Replacements in a nanobody against a bacterial putative pterin-4-alpha-carbinolamine dehydratase

The nanobody covered a mixed surface on its target, a putative pterin-4-alpha-carbinolamine dehydratase from bacteria, where the largely nonpolar N-terminal segment lay beside helices and a loop bearing an aspartate. All structures and effects on binding described here were inferred by computation, and none was observed experimentally.

Target sequence: MPAISKLPDADVTRELATLDGWIREGDKITREYKFADFVTAFSFMAGAALAAEKMDHHPEWFNVYNKVRVHLTTHDAGGISAFDFQLARTMDTQARRLLG

Starting nanobody: AVQLQASGGGFVQPGGSLRLSCAASGFTGKIYIEGWFRQAPGKEREFVSAILEEGFSTYYADSVKGRFTISRDNSKNTVYLQMNSLRAEDTATYYCAAKESASIRFFLKGDYKYWGQGTQVTVSS

Predicted complex (target, then binder):
Amino acid sequence: MPAISKLPDADVTRELATLDGWIREGDKITREYKFADFVTAFSFMAGAALAAEKMDHHPEWFNVYNKVRVHLTTHDAGGISAFDFQLARTMDTQARRLLG
Amino acid sequence: AVQLQASGGGFVQPGGSLRLSCAASGFTGKIYIEGWFRQAPGKEREFVSAILEEGFSTYYADSVKGRFTISRDNSKNTVYLQMNSLRAEDTATYYCAAKESASIRFFLKGDYKYWGQGTQVTVSS
């Protein structure tokens, strides 16, 4: 099994600059989504969960009413990997369809 | 229709170098990962290398790390595999592949939807 490497800090900074609303918290990148209501937040989570399962890479996340707080990290890498950013972009795409 | 065209194989002495190319065409969806696999006679097709769509995240099988380099030229929609310090055990048919999923399991051949025709690499005295 090939190793999944942790991104250097400079690469994390560069990738974060391409995103809106994501910040670094230690070995994770984090975003909070705010939707119109619970049904919309849950719809986001359902769609994002299917996409995450297809990627075989899953978020740490928390939902209260219309808010979903997401933390992404790659345990096998010991920190943030390129796959955390790919999942973040996928989740942002899902969210844009619902925030519109 | 989606097509992957692998080229650049040949005969080379141990210690030599070759560069494989994989030209892609016909994609209507987003390709997230492109990779190289190889198959020696009597063996299963095995992972060699992969590159993510942004072009800088690269992965290698342990057996080729430090000797092979994967890269992409987006202007030509082509992925390359530079093979240096070639050994007899690198002898195989090399296949390029692409997938529409950004799956963390980039090393599993079953996750790849699109495959090129093989190109033969023979490393022999």
């Amino acid at each position: 099994m090939p190793a999944i490497s942790k991104l250097p800090d400079a690469d994390v900074t560069r990738e974060l600059a391409t995103l809106d609303g994501w910040i670094r918290e230690g070995d994770k990148i984090t975003r909070e989504y705010k939707f119109a209501d619970f049904v919309t937040a849950f719809s986001f989570m359902a769609g994002a969960a299917l996409a995450a399962e297809k990627m075989d890479h899953h978020p740490e996340w928390f939902n209260v009413y219309n808010k979903v707080r997401v933390h992404l990290t790659t345990h096998d890498a010991g920190g943030i990997s390129a796959f955390d950013f790919q999942l973040a972009r996928t989740m942002d795409t899902q969210a844009r369809r619902l925030l519109g | 229709a989606v097509q992957l065209q692998a080229s650049g194989g040949g005969f080379v002495q141990p210690g030599g170098s070759l560069r494989l190319s994989c030209a892609a065409s016909g994609f209507t969806g987003k390709i997230y990962i492109e990779g190289w696999f190889r198959q020696a006679p009597g063996k299963e097709r095995e992972f060699v290398s992969a590159i993510l769509e942004e072009g800088f995240s690269t992965y290698y099988a342990d057996s080729v790390k430090g000797r092979f380099t994967i890269s992409r030229d987006n202007s030509k929609n082509t992925v390359y595999l530079q093979m240096n310090s070639l050994r007899a055990e690198d002898t195989a048919t090399y296949y390029c592949a692409a997938k529409e999923s950004a799956s963390i399991r980039f090393f599993l051949k079953g996750d790849y939807k699109y495959w090129g025709q093989g190109t033969q690499v023979t490393v022999s005295s």

Residues are numbered sequentially along each chain, not by an antibody scheme. At the start, the binder's CDR3 loop made most of the contacts, with Ile104 and Phe106 against target Ile4 and Phe83, while CDR2 touched target Glu15 and Phe83. Each mutant was built on and compared with the reference, the best design up to that point.

The first mutant changed glycine 55 to methionine in CDR2, where the glycine had no lasting target contact. This was predicted to strengthen binding, and the mutant became the reference. The methionine lay against target Glu15, Ala82 and Phe85, probably covering surface that glycine could not reach. Binder Tyr32 and Glu54 gained contacts with target Gln86, while binder Leu52 and Phe56 lost their target contacts.

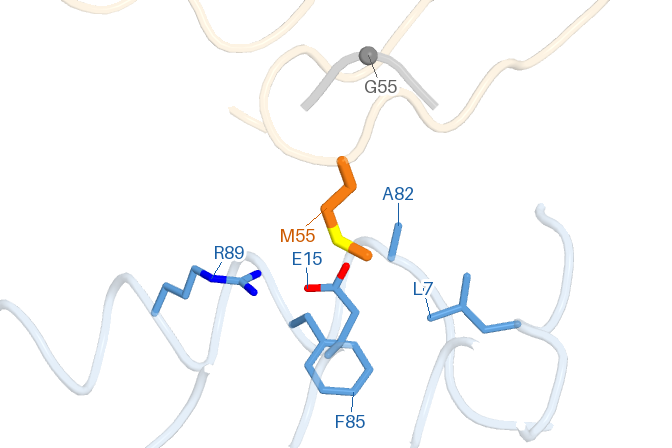
Glycine 55 (gray, old binder overlaid on the new pose) to methionine (orange), with target Leu7, Glu15, Ala82, Phe85 and Arg89 in blue. Only one of the repeated predictions is pictured each time, with dashes for its possible hydrogen bonds; the description keeps to bonds found in a majority of the models.

Changing binder methionine 55 to threonine altered the side chain touching target Glu15, Ala82 and Phe85. The replacement was predicted to destabilize the complex greatly and was dropped. The binder could not be placed reliably, so no new contacts were available to explain the result.

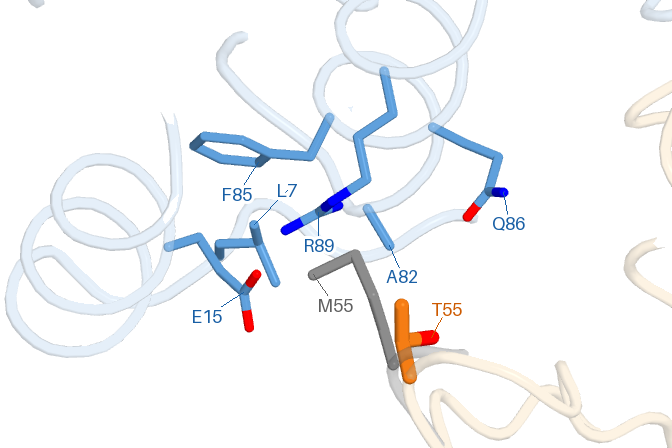
Methionine 55 to threonine, overlaid on the earlier pose, near target Glu15, Ala82 and Phe85.

In CDR3, aspartate 111, which had no consistent partner on the target, was changed to lysine. The modelled interface improved, and the lysine was kept. It formed a salt bridge with target Asp56, suggesting that positive charge suited this spot better than negative. Binder Ser103 also gained a hydrogen bond to that aspartate, and binder Met55 reached target Leu7.

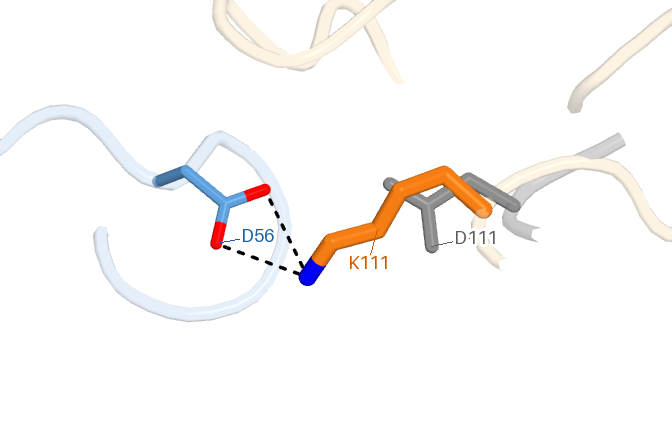
Aspartate 111 to lysine, with target Asp56.

The next mutant combined methionine 55 to threonine with lysine 111 to arginine. The methionine had touched target Leu7, Glu15, Ala82 and Phe85, and the lysine had paired with target Asp56. Binding was predicted to weaken, so the reference stood. Arginine preserved the salt bridge, whereas threonine only grazed the target, making the shorter side chain at 55 the likelier cause.

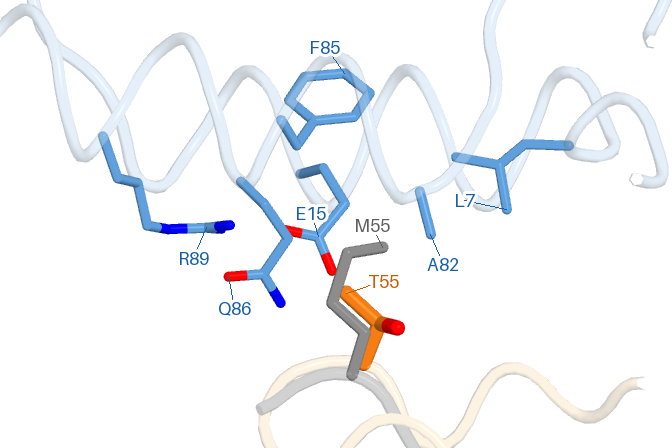
Methionine 55 to threonine, with target Leu7, Glu15, Ala82 and Phe85.

Serine 101 to threonine and phenylalanine 107 to tyrosine came together in CDR3. The serine had brushed target Lys54, and the phenylalanine had rested on target Met1 and Pro2. The pair was predicted to stabilize the complex and was carried forward. Threonine sat more fully against Lys54, perhaps through its extra methyl group, and tyrosine kept the N-terminal contacts. Binder Glu54 settled against target Ala82 and Phe85, though near the like-charged target Glu15. Neither replacement could be credited alone.

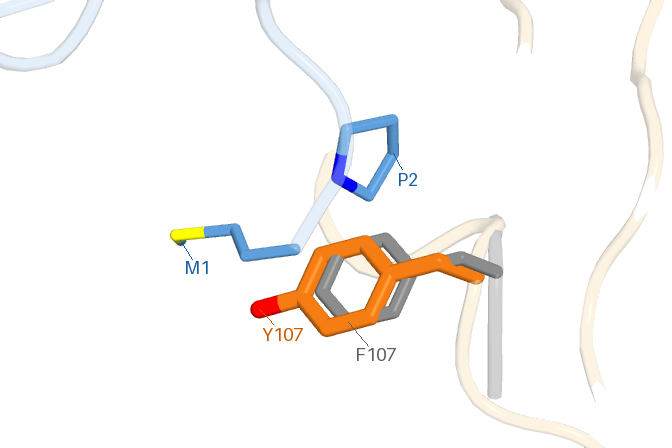
Phenylalanine 107 to tyrosine, with target Met1 and Pro2.

Binder alanine 102, in light contact with target Met55 and Gln86, was changed to proline. This was predicted to be harmful, and alanine stayed. Proline pressed closer to both residues, but binder Glu54 came away from target Ala82, Phe85 and Gln86. The bulkier ring may have shifted how the binder sat.

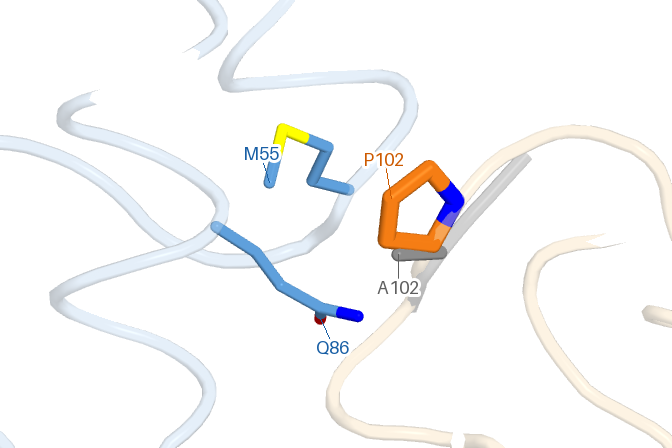
Alanine 102 to proline, with target Met55 and Gln86.

Tyrosine 59 to isoleucine in CDR2 was paired with lysine 99 to serine in CDR3. The tyrosine had touched target Ile4 and Phe83, while the lysine had no regular contact. Together they were predicted to strengthen binding, giving a new reference. Isoleucine retained only the nonpolar contact with Phe83, and serine found no partner, so the contacts did not explain the gain.

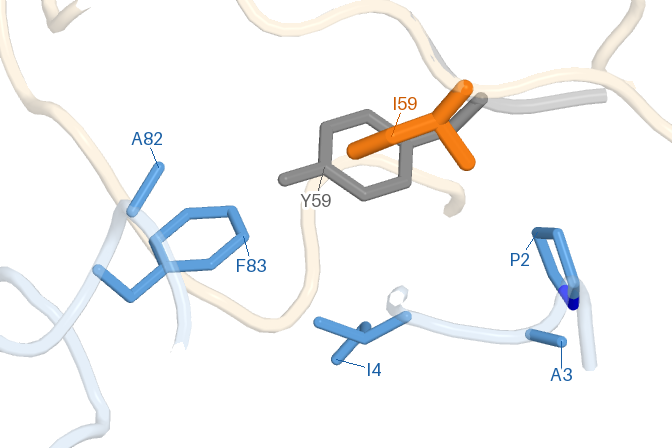
Tyrosine 59 to isoleucine, with target Pro2, Ile4 and Phe83.

In CDR1, lysine 30 to serine and isoleucine 31 to proline replaced residues that made no persistent target contact. The modelled interface deteriorated, and neither was kept. The new residues also stayed off the target, but neighbouring Tyr32 lost its contact with target Gln86, possibly because the loop changed shape.

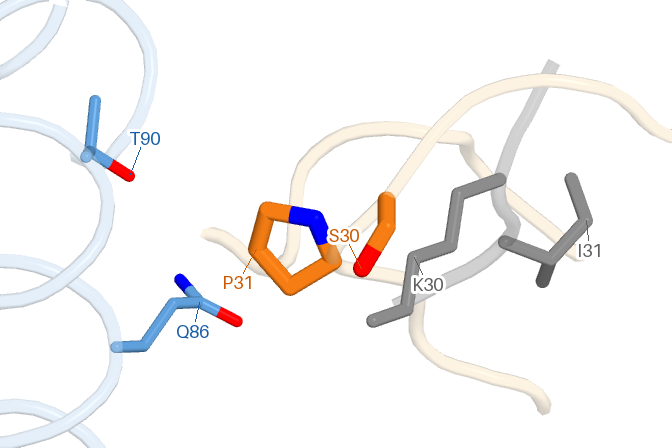
Lysine 30 to serine and isoleucine 31 to proline, with the old binder overlaid on the new pose, near target Gln86 and Thr90.

Another mutant joined alanine 102 to proline with tyrosine 107 to serine. The alanine had lain against target Gln86, and the tyrosine against target Met1 and Pro2. The combination was predicted to weaken binding and was set aside. Proline added contact with target Met55, but serine reached only Pro2, and binder Ile59 left target Phe83. Losing the aromatic ring may have contributed, although proline had already been unfavourable alone.

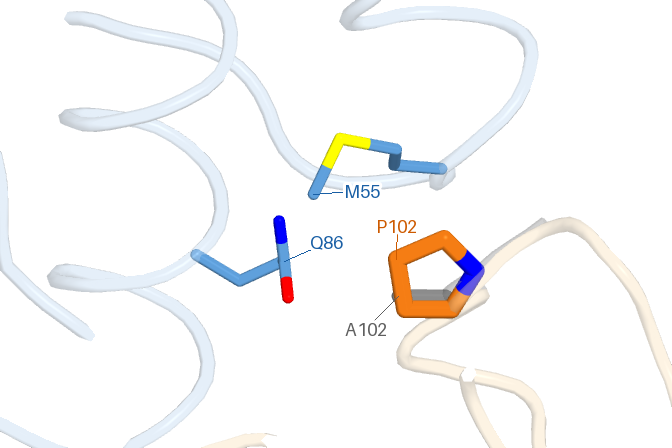
Alanine 102 to proline, beside target Met55 and Gln86.

Lysine 109, a CDR3 residue with no sustained target contact, was changed to proline. The replacement was predicted to be harmless but brought no clear gain, and the reference was unchanged. Proline did not engage the target either, which probably explained the tolerance.

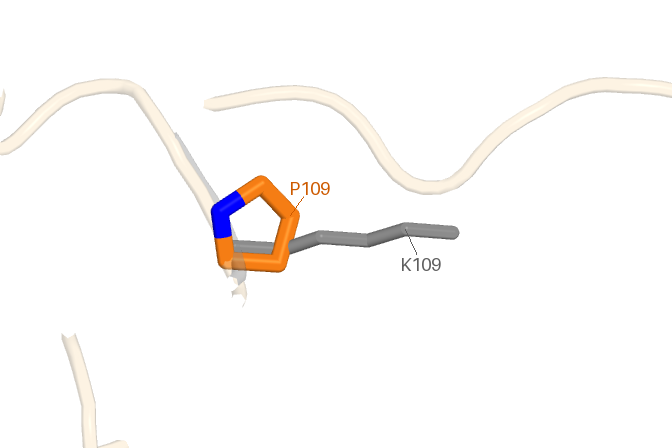
Lysine 109 to proline, with no target residue near enough to draw.

Binder alanine 102, resting on target Gln86, was then changed to tryptophan. The modelled interface deteriorated sharply, and the mutant was discarded. Tryptophan touched target Met55, Phe83 and Gln86 and hydrogen-bonded to the glutamine, yet binder Tyr32 lost target Gln86 and binder Glu54 lost target Ala82. As with proline, added bulk seemed to gain local contacts at the expense of other loops.

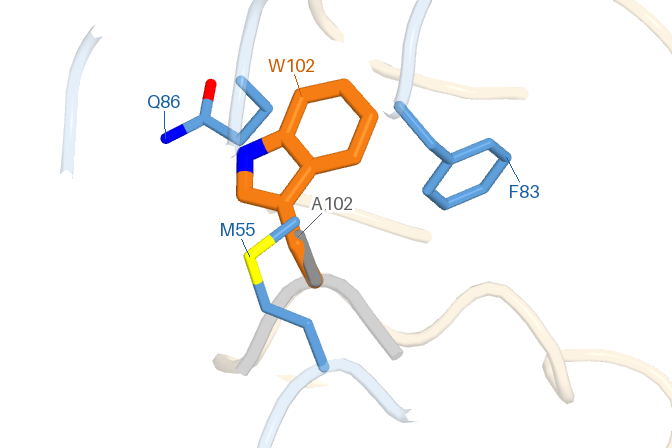
Alanine 102 to tryptophan, with target Met55, Phe83 and Gln86.

Binder methionine 55, now against target Leu7, Glu15 and Ala82, was changed to isoleucine. This was predicted to destabilize the complex, so methionine remained. Isoleucine touched target Glu15, Ala82, Phe85 and Gln86 but missed Leu7, and binder Tyr32 and Glu54 lost contacts. A branched nonpolar side chain apparently could not stand in for a longer, flexible one.

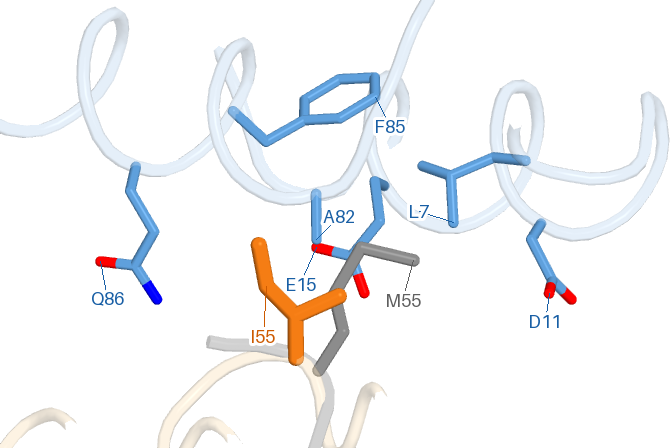
Methionine 55 to isoleucine, with target Leu7, Glu15, Ala82, Phe85 and Gln86.

Leucine 52 to tryptophan and glutamate 54 to leucine were made together in CDR2. The leucine had been back against target Phe83, and the glutamate had lain along target Ala82, Phe85 and Gln86 with a salt bridge to Arg89. Binding was predicted to weaken greatly, and both were dropped. Tryptophan touched target Ala82, Phe83 and Gln86, the new leucine only skimmed Gln86, and binder Ile59 lost Phe83. Crowding, the missing salt bridge or both could have been responsible.

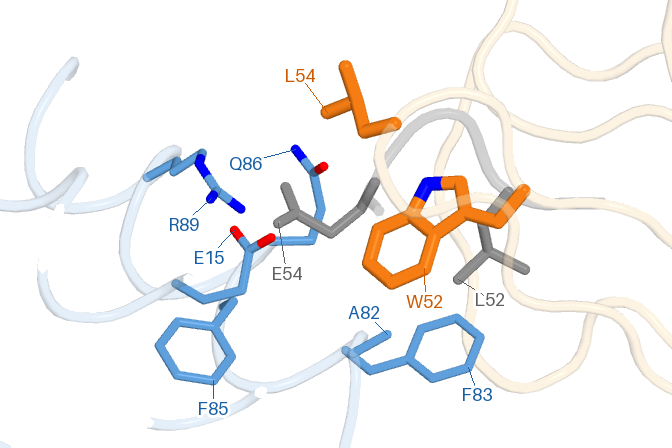
Leucine 52 to tryptophan and glutamate 54 to leucine, with target Ala82, Phe83, Gln86 and Arg89.

Tyrosine 32 to leucine and leucine 52 to phenylalanine replaced binder residues touching target Gln86 and Phe83, respectively. The pair was predicted to be very harmful and was not adopted. Leu32 hardly reached Gln86, and Phe52 met target Ala82 and Gln86 instead of Phe83. Binder Glu54 lost target Ala82 and Phe85. A hydrogen bond gained between binder Ser103 and the backbone of target Met55 apparently did not compensate.

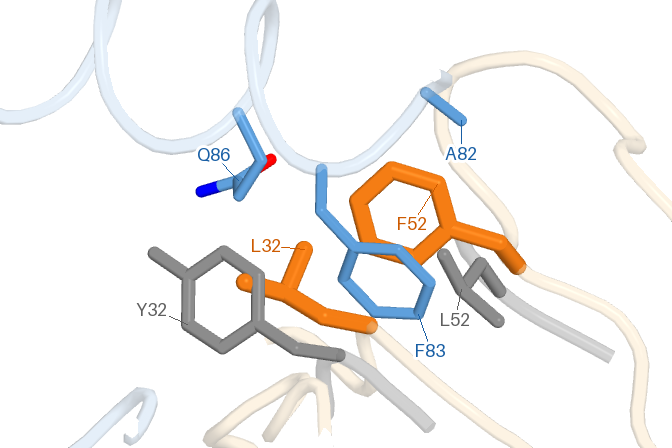
Tyrosine 32 to leucine and leucine 52 to phenylalanine, with target Ala82, Phe83 and Gln86.

Leucine 52 to phenylalanine was also tried alone, at the binder's contact with target Phe83. It was predicted to destabilize the complex severely, and leucine was retained. The ring still touched Phe83, but binder Glu54 again lost target Ala82 and Phe85. This replacement thus sufficed for a large loss, probably because an aromatic ring was too bulky for CDR2 to sit closely.

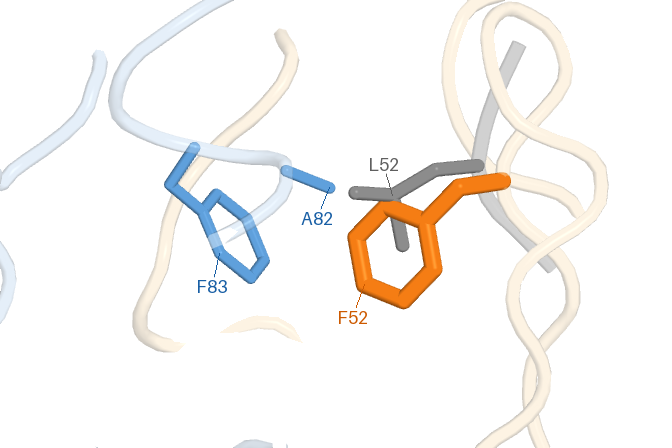
Leucine 52 to phenylalanine, with target Ala82 and Phe83.

Tyrosine 32 to glycine was combined with methionine 55 to threonine. The tyrosine had touched target Gln86, and the methionine target Leu7, Glu15 and Ala82. The modelled interface deteriorated, leaving the reference in place. Glycine made scant contact with Gln86, threonine kept Glu15 and Ala82 but not Leu7, and binder Glu54 lost target Ala82 and Phe85. Both smaller residues plausibly covered less surface, though their effects could not be separated.

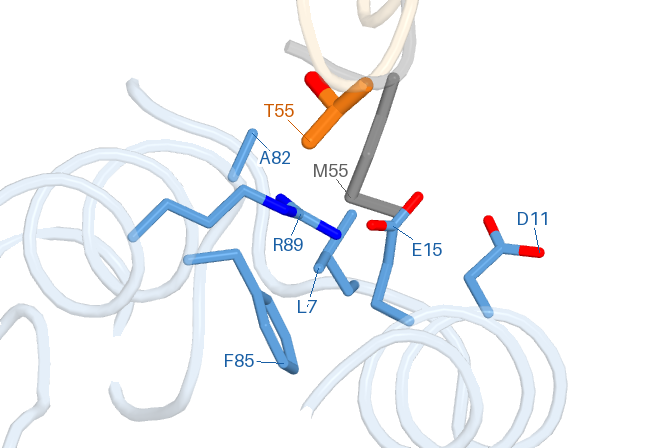
Methionine 55 to threonine, beside target Leu7, Glu15, Ala82 and Phe85.

The best design carried glycine 55 to methionine, tyrosine 59 to isoleucine, lysine 99 to serine, serine 101 to threonine, phenylalanine 107 to tyrosine and aspartate 111 to lysine. Its interface was modelled with confidence and predicted to be far better than the starting one.

Final nanobody: AVQLQASGGGFVQPGGSLRLSCAASGFTGKIYIEGWFRQAPGKEREFVSAILEEMFSTIYADSVKGRFTISRDNSKNTVYLQMNSLRAEDTATYYCAASETASIRFYLKGKYKYWGQGTQVTVSS

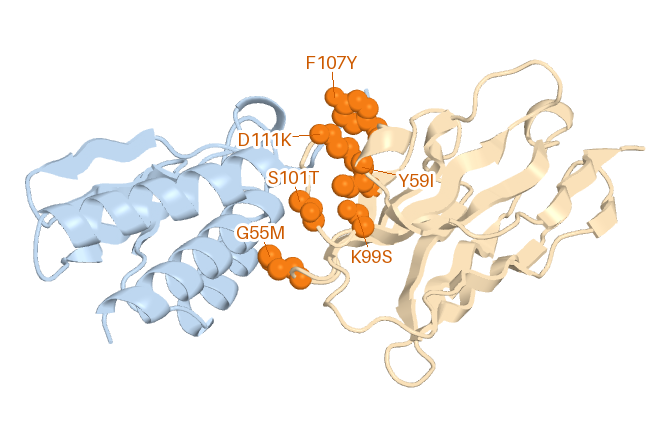
The final complex, with the target pale blue, the binder pale orange and side chains that differ from the start as orange spheres.

Against this target, the predictions favoured a nonpolar CDR3 core, with Ile104 and Phe106 on target Ile4 and Phe83, although neither position was varied. Around it they favoured an aromatic residue at binder 107 over target Met1 and Pro2, a positive charge at 111 beside target Asp56, and a long, flexible methionine at 55 reaching target Leu7, Glu15 and Ala82. Support for binder Glu54 at target Arg89, Tyr32 at target Gln86, Ile59 at target Phe83 and Thr101 at target Lys54 was less direct, since none was changed alone. The predictions disfavoured aromatic bulk in place of binder Leu52, proline or tryptophan in place of the small Ala102, and shorter branched side chains at 55. New contacts at one position generally did not help when other binder residues were lifted off the target helix carrying Ala82 and Gln86.